# Designing a minibinder against thioredoxin

The target was thioredoxin from Fibrobacterota.

Target sequence: MAALNLTAESFDKVISSGQLVLVDFWATWCRPCMMMGPVIEDLSNEFDGRAIIAKINVDDEGVSDICARFGITNIPNMKLFKNGVEVGNVVGAVPKNTLKNAIENNL

Starting binder sequence: SREEAERFLREIIEEAEKLYEAVEDPEFKAFLKKPLKAFRKTSLRFFQQAVQSFLYNVEVDFPEHVHKVNKIKELAQ

Backbone model:
């Protein structure tokens, strides 16, 4: 299953879904963010049914307010949420296994 | 201050627009379209990172044009 594209309107509903949610905060001008794209899609397939792997473009309307709420000042930033609460965070472009371990540690 | 940050945002957008209009190299001109769109769209929160990303991409992908972005680099300090 492909990574879920969030909007400002769908963000809170998804992170409060009851599953573990990874959200990739990205932008088109962010070269390291673009490099993480294939990694995020691989994880989306690998964790299908166990965690929601999602992404949100920080340049989309309303998303700057979300970034302020969770203290996001630099991208790429991968936040982990469970029941609407941040349970983990990975900043910067990282190997797939780093994200995989972060997801598994929070299931 | 917020007022100072907003003024620098406007100044950087103005300089990027001037650069786009002045550039004759078609590859560099085409490259400038996306950063200019991004500068107009990106919130103040990420604007500095977007500008630094632009400057880096010019250094890497268009080293022969680096001198043309010197004013933007000065404004971004």
């Amino acid at each position: 299953m492909a990574a879920l594209n969030l909007t400002a309107e769908s963000f809170d509903k998804v992170i409060s879904s009851g599953q573990l949610v990874l959200v990739d905060f990205w932008a088109t001008w962010c070269r390291p963010c673009m490099m993480m794209g294939p990694v995020i899609e691989d994880l989306s397939n690998e964790f299908d049914g166990r965690a929601i792997i999602a992404k949100i473009n920080v340049d989309d309307e309303g998303v700057s307010d979300i970034c302020a709420r969770f203290g996001i000042t630099n991208i790429p930033n991968m936040k982990l949420f469970k029941n609407g609460v941040e349970v983990g965070n990975v900043v910067g472009a990282v190997p797939k296994n780093t994200l995989k371990n972060a997801i598994e540690n929070n299931l | 201050s917020r007022e100072e940050a907003e003024r620098f945002l406007r100044e950087i957008i103005e300089e990027a627009e001037k650069l786009y209009e002045a550039v004759e190299d078609p590859e560099f001109k085409a490259f400038l379209k996306k950063p200019l769109k991004a500068f107009r769209k990106t919130s103040l929160r990420f604007f500095q990172q977007a500008v630094q990303s632009f400057l880096y991409n010019v250094e890497v992908d268009f080293p022969e044009h680096v001198h043309k972005v010197n004013k933007i680099k000065e404004l971004a300090q």

All structures and outcomes here were computed rather than measured, so every effect on binding is a prediction.

## Step 1: phenylalanine 46 to valine

The binder's Phe46, in helix 3, nestled among the target's Trp29, Val58, Cys67, Ile72, Thr73, Asn74 and Ile75. With valine in its place, the design was predicted to bind worse, and the starting binder remained the parent sequence.

Val46 reached only Thr73, and contacts shifted elsewhere along the interface. Valine was probably too short to fill this largely hydrophobic pocket.

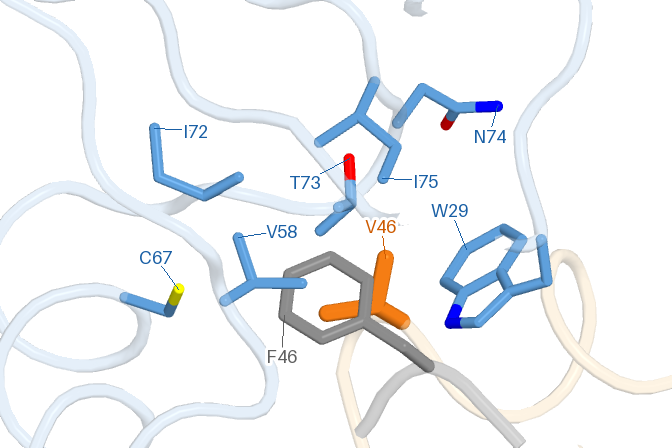
Phenylalanine 46 (gray) to valine (orange), with target residues in blue, including Trp29, Val58, Thr73 and Ile75. Here and below, any dashes link polar atoms that lie close in one sampled model; the text counts only contacts that most of the models share.

## Step 2: alanine 50 to arginine

One turn along helix 3, the binder's Ala50 rested against the target's Trp29. Changing it to arginine lowered predicted affinity, so alanine stayed.

Arg50 still touched Trp29 and formed a salt bridge with the target's Asp59, but the binder's Thr42 lost its hydrogen bond to Trp29. Fitting a long, charged side chain beside the ring may have cost more than the salt bridge returned.

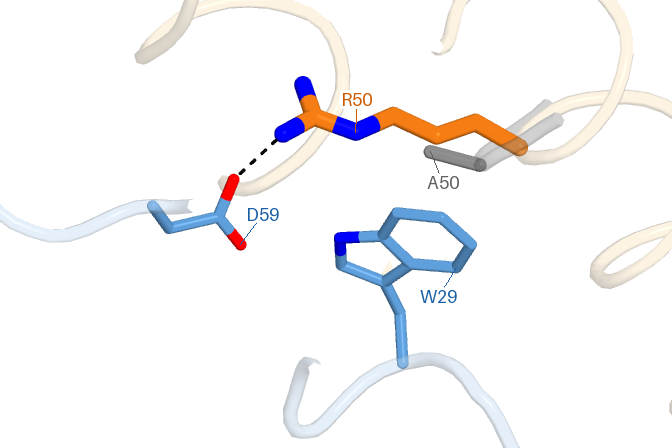
Alanine 50 to arginine, with the target's Trp29 and Asp59.

## Step 3: serine 53 to glutamate

Ser53, also in the binder's helix 3, only grazed the target's Trp29. The glutamate variant came out ahead in the prediction and became the parent sequence.

Glu53 lay against Trp29 and gained no salt bridge. Its extra methylene group likely helped it cover part of the ring that serine could scarcely reach.

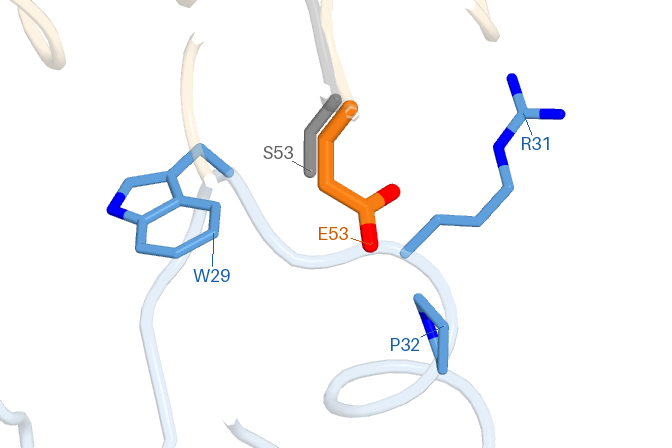
Serine 53 to glutamate, with the target's Trp29, Arg31 and Pro32.

## Step 4: lysine 41 to arginine

In helix 2, the binder's Lys41 leaned on the target's Asp59. Arginine left predicted affinity about the same and was not carried forward.

Arg41 made a hydrogen bond to the backbone of Asp59 and a salt bridge with the target's Asp60. Polar contacts must compete with water, which may explain why these brought no clear gain.

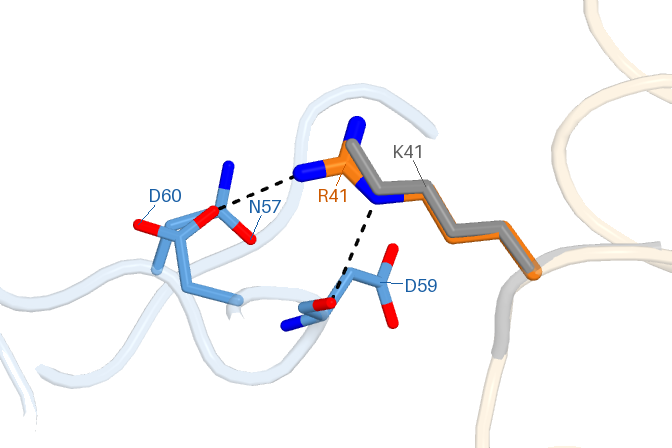
Lysine 41 to arginine, with the target's Asn57, Asp59 and Asp60.

## Step 5: arginine 45 to aspartate

The binder's Arg45, in helix 3, stretched across the target's Cys67 and Ala68 and hydrogen-bonded to the backbone of Ile72. Aspartate at this position underperformed in silico and was dropped.

Asp45 lost those contacts and merely brushed the target's Thr73. The site appeared to suit arginine's reach and its ability to donate hydrogen bonds, both of which aspartate lacks.

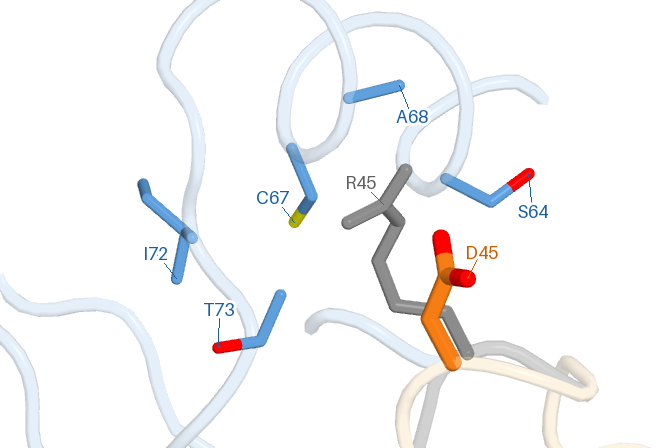
Arginine 45 to aspartate, with target residues including Cys67, Ala68, Ile72 and Thr73.

## Step 6: phenylalanine 46 to methionine

Methionine replaced the binder's Phe46 in the pocket lined by the target's Trp29, Val58, Cys67 and Ile72 through Ile75. This change was expected to reduce affinity, and the parent sequence stood.

Met46 kept much of the pocket but missed Asn74 and Ile75. The binder's Arg45 also lost its backbone hydrogen bond to Ile72 while gaining contact with Thr73. Together with the valine result, this suggested that the broad, rigid ring mattered beyond simply being hydrophobic.

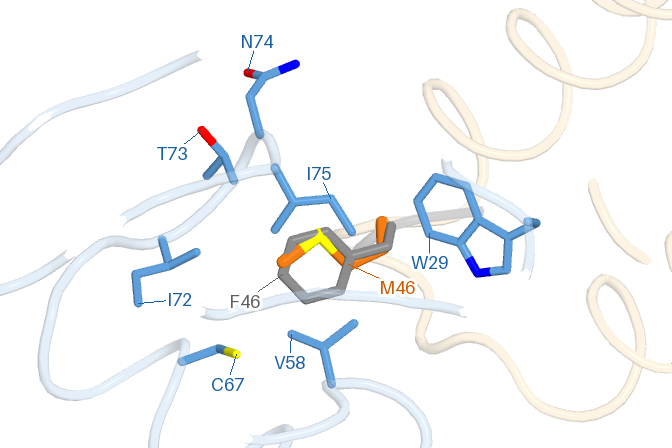
Phenylalanine 46 to methionine, with target residues including Trp29, Ile72, Asn74 and Ile75.

## Step 7: serine 43 to threonine

Ser43, in the binder's loop between helices 2 and 3, made only glancing contact with the target's Asp59 and Ser64. Threonine came out behind in the prediction, so serine was retained.

Thr43 skimmed the same residues plus Val58, and the binder's Gln49 stopped resting against the target's Asn74. The added methyl group may have disturbed the loop, although the contacts offered no firm explanation.

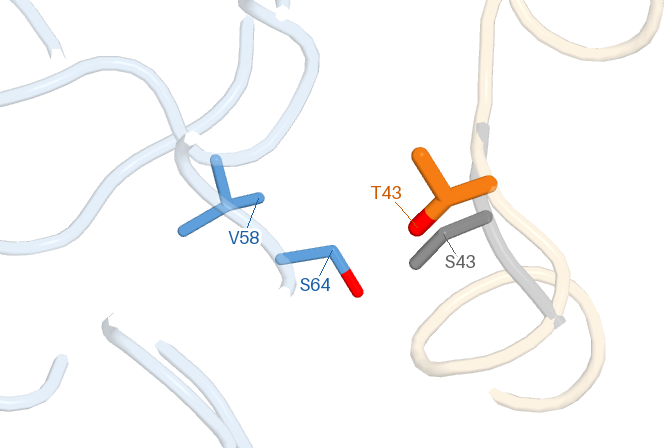
Serine 43 to threonine, with the target's Val58 and Ser64.

## Step 8: alanine 50 to glycine

Glycine removed the methyl group that the binder's Ala50 held against the target's Trp29. Predicted affinity was far lower, and the change was discarded.

Gly50 hardly reached the ring. Glycine also tends to destabilize helices, so it plausibly both left a gap at the interface and loosened helix 3.

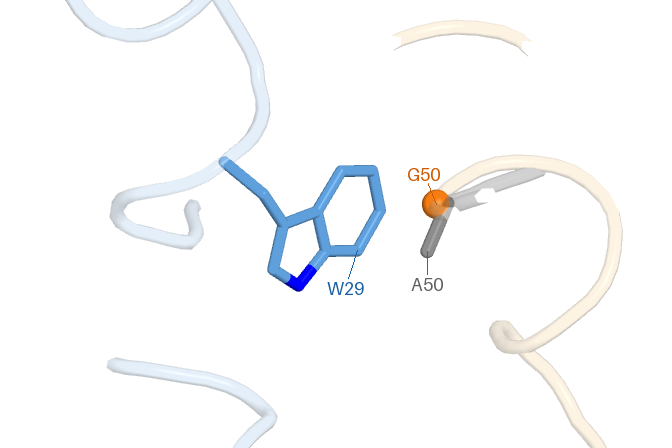
Alanine 50 to glycine, with the target's Trp29.

## Step 9: alanine 50 to leucine

Leucine put a larger hydrocarbon where the binder's Ala50 met the target's Trp29. It came out roughly level in the prediction, and the parent sequence kept alanine.

Leu50 maintained the Trp29 contact, while the binder's Gln49 lost its packing with the target's Asn74. Across the variants, position 50 seemed to need a nonpolar side chain, with a methyl group being enough.

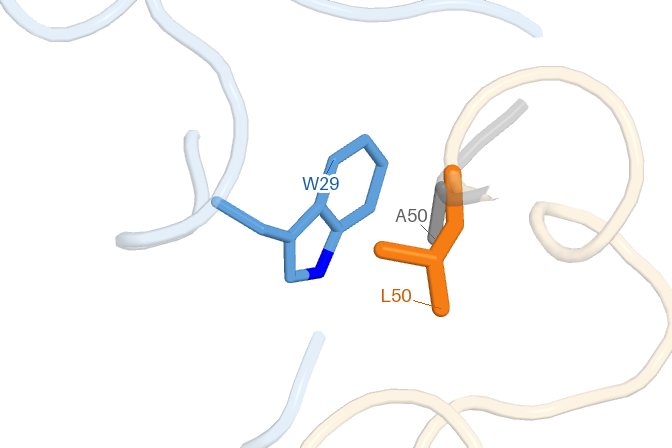
Alanine 50 to leucine, with the target's Trp29.

## Step 10: proline 35 to tryptophan

Pro35, in the binder's helix 2, had no lasting contact with the target. The tryptophan variant outperformed the parent sequence in silico and replaced it, carrying Glu53 along.

Trp35 reached the target's Trp29. Nearby, the target's Asp59 exchanged a hydrogen bond with the binder's Thr42 for one with the backbone of Ser43. The new aromatic contact was a likely source of the gain, though removing proline from a helix could also have helped.

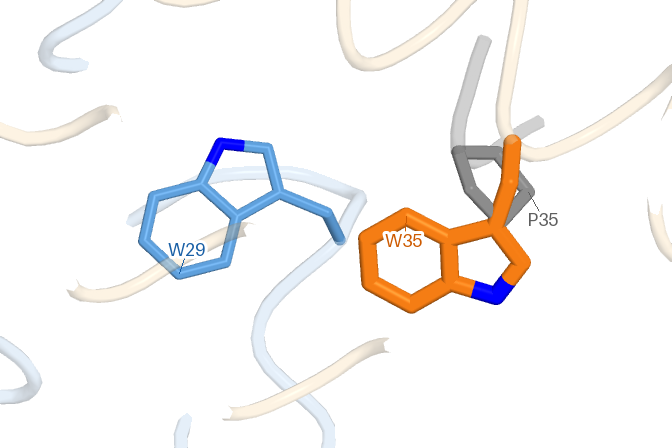
Proline 35 to tryptophan, with the target's Trp29.

## Step 11: leucine 9 to arginine

The binder's Leu9 sat in helix 1, away from the target. With arginine there, the design was predicted to bind about as well as before, and leucine stayed.

Arg9 found no stable partner on the target either, presumably because it was too distant.

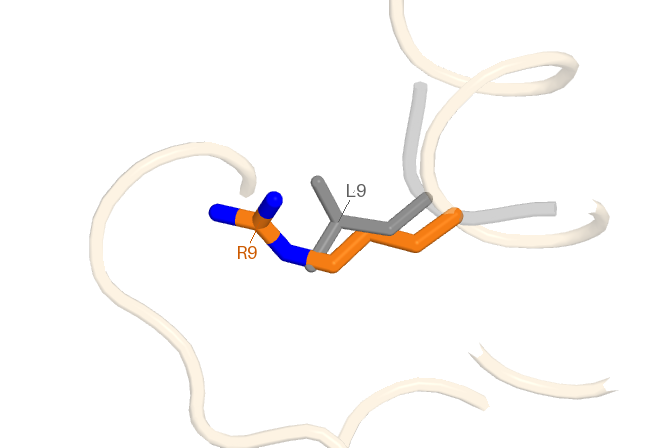
Leucine 9 to arginine, with no target residue close enough to be drawn.

## Step 12: threonine 42 to tyrosine

From the binder's loop, Thr42 both touched and hydrogen-bonded to the target's Trp29. The tyrosine variant was predicted to bind far worse and was set aside.

Tyr42 pressed against the target's Trp29 and Asp59 without that hydrogen bond, and the binder's Gln49 no longer packed with the target's Asn74. The bulky ring was probably difficult to accommodate in a space that had suited threonine.

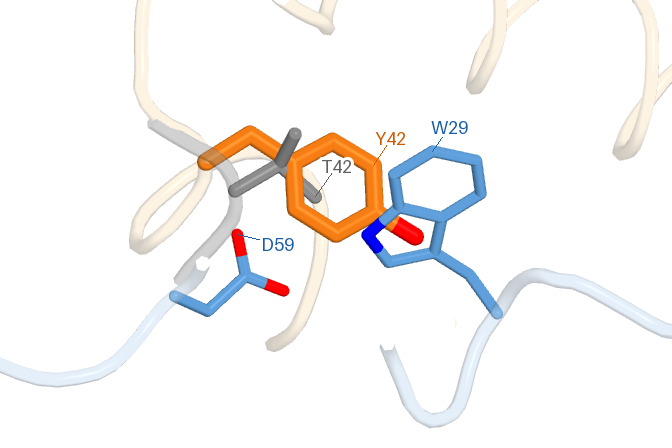
Threonine 42 to tyrosine, with the target's Trp29 and Asp59.

## Step 13: tyrosine 56 to glutamate

Tyr56, in the binder's helix 3, made no persistent contact with the target. Changing it to glutamate was expected to enhance affinity, and Glu56 joined Trp35 and Glu53 in the parent sequence.

Glu56 was similarly out of touch, so direct contacts did not explain the result. Longer-range attraction to the target's Arg31 was one untested possibility.

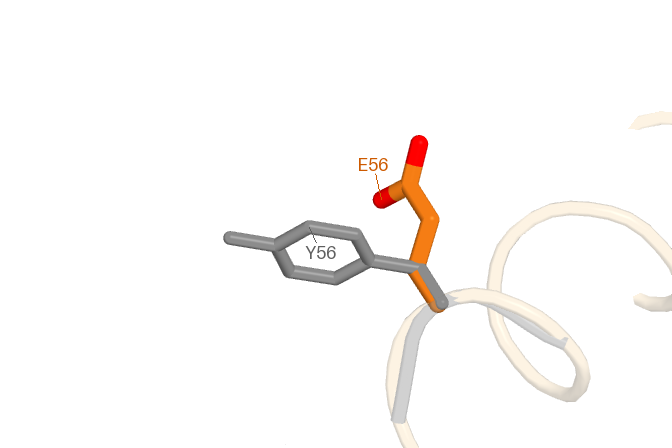
Tyrosine 56 to glutamate, with no target residue near enough to be shown.

## Step 14: valine 60 to aspartate

Farther along helix 3, the binder's Val60 just brushed the target's Arg31. Aspartate made little difference to predicted affinity and was not adopted.

Asp60 remained at the fringe of Arg31 and formed no salt bridge. Simply placing an opposite charge nearby was apparently not enough here.

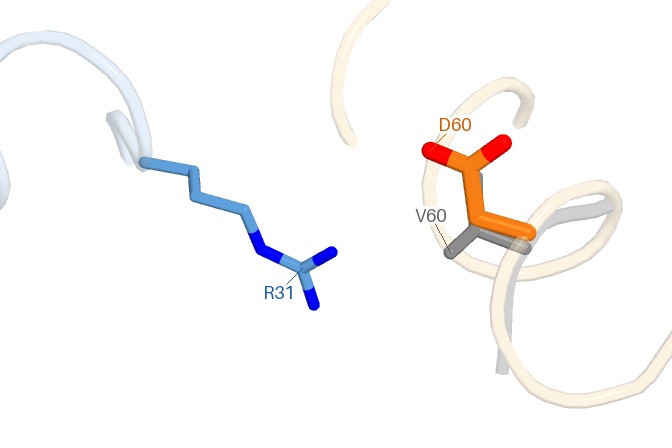
Valine 60 to aspartate, with the target's Arg31.

## Step 15: threonine 42 to valine

Valine kept the shape of the binder's Thr42 but removed the hydroxyl from this loop residue, which had hydrogen-bonded to the target's Trp29. The two designs performed about equally in silico, so threonine remained.

Val42 still sat against Trp29 without the hydrogen bond, and the backbone bond from the binder's Ser43 to the target's Asp59 also disappeared. Set beside the tyrosine result, this implied that compact size mattered more than hydrogen bonding at position 42.

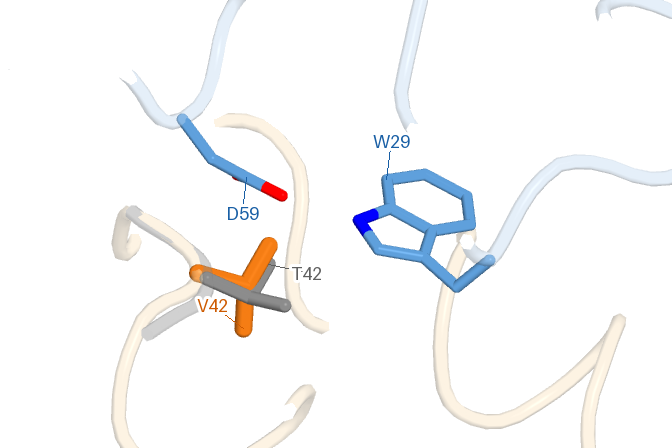
Threonine 42 to valine, with the target's Trp29 and Asp59.

## Step 16: aspartate 61 to alanine

The binder's Asp61, in helix 3, formed a salt bridge with the target's Arg31. Alanine came out far behind in the prediction, and aspartate was kept.

Ala61 had no consistent contact with the target. Losing a well-placed charge pair was the most likely cause.

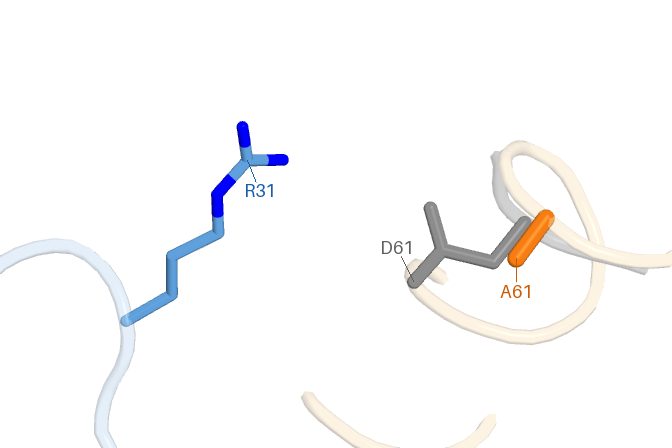
Aspartate 61 to alanine, with the target's Arg31.

## The resulting design

The best design combined proline 35 to tryptophan, serine 53 to glutamate and tyrosine 56 to glutamate. It was predicted to bind far better than the starting binder, and its interface was modeled with confidence.

Final binder sequence: SREEAERFLREIIEEAEKLYEAVEDPEFKAFLKKWLKAFRKTSLRFFQQAVQEFLENVEVDFPEHVHKVNKIKELAQ

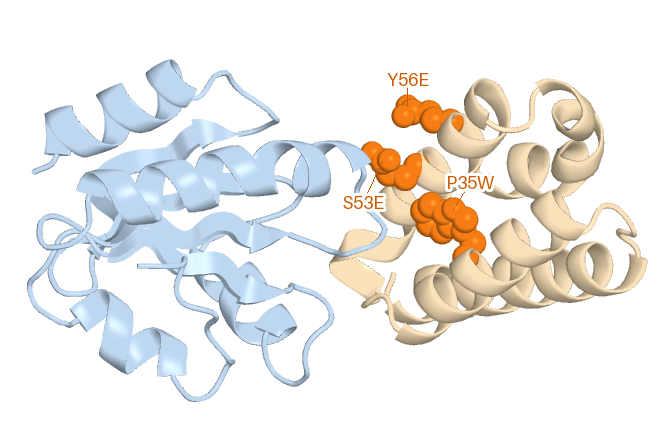
The whole final complex, with the target in pale blue, the binder in pale orange and the changed side chains as orange spheres.

## What this target wants from a binder

The predictions favored surrounding the target's Trp29, which the binder did with Trp35, Ala38, Thr42, Phe46, Gln49, Ala50 and Glu53. A large aromatic side chain suited position 35, a compact one 42, a nonpolar one 50, and one long enough to reach the ring 53. At position 46, phenylalanine filled the adjoining pocket more fully than valine or methionine.

Around that core, the models favored the binder's Arg45 reaching the backbone of the target's Ile72, and the binder's Asp61 pairing with the target's Arg31. Gln49 of the binder hydrogen-bonded to the target's Asn74 and the backbone of Ile75, though it was never varied. Glutamate was preferred to tyrosine at binder position 56 for reasons the contacts left open.

In the binder, the predictions argued against losing the ring at 46 or the acid at 61, and against tyrosine at 42, threonine at 43, aspartate at 45, and glycine or arginine at 50. New salt bridges to the target's Asp59 or Asp60 brought no predicted gain, whereas both changes that brought positions 35 and 53 onto its Trp29 did.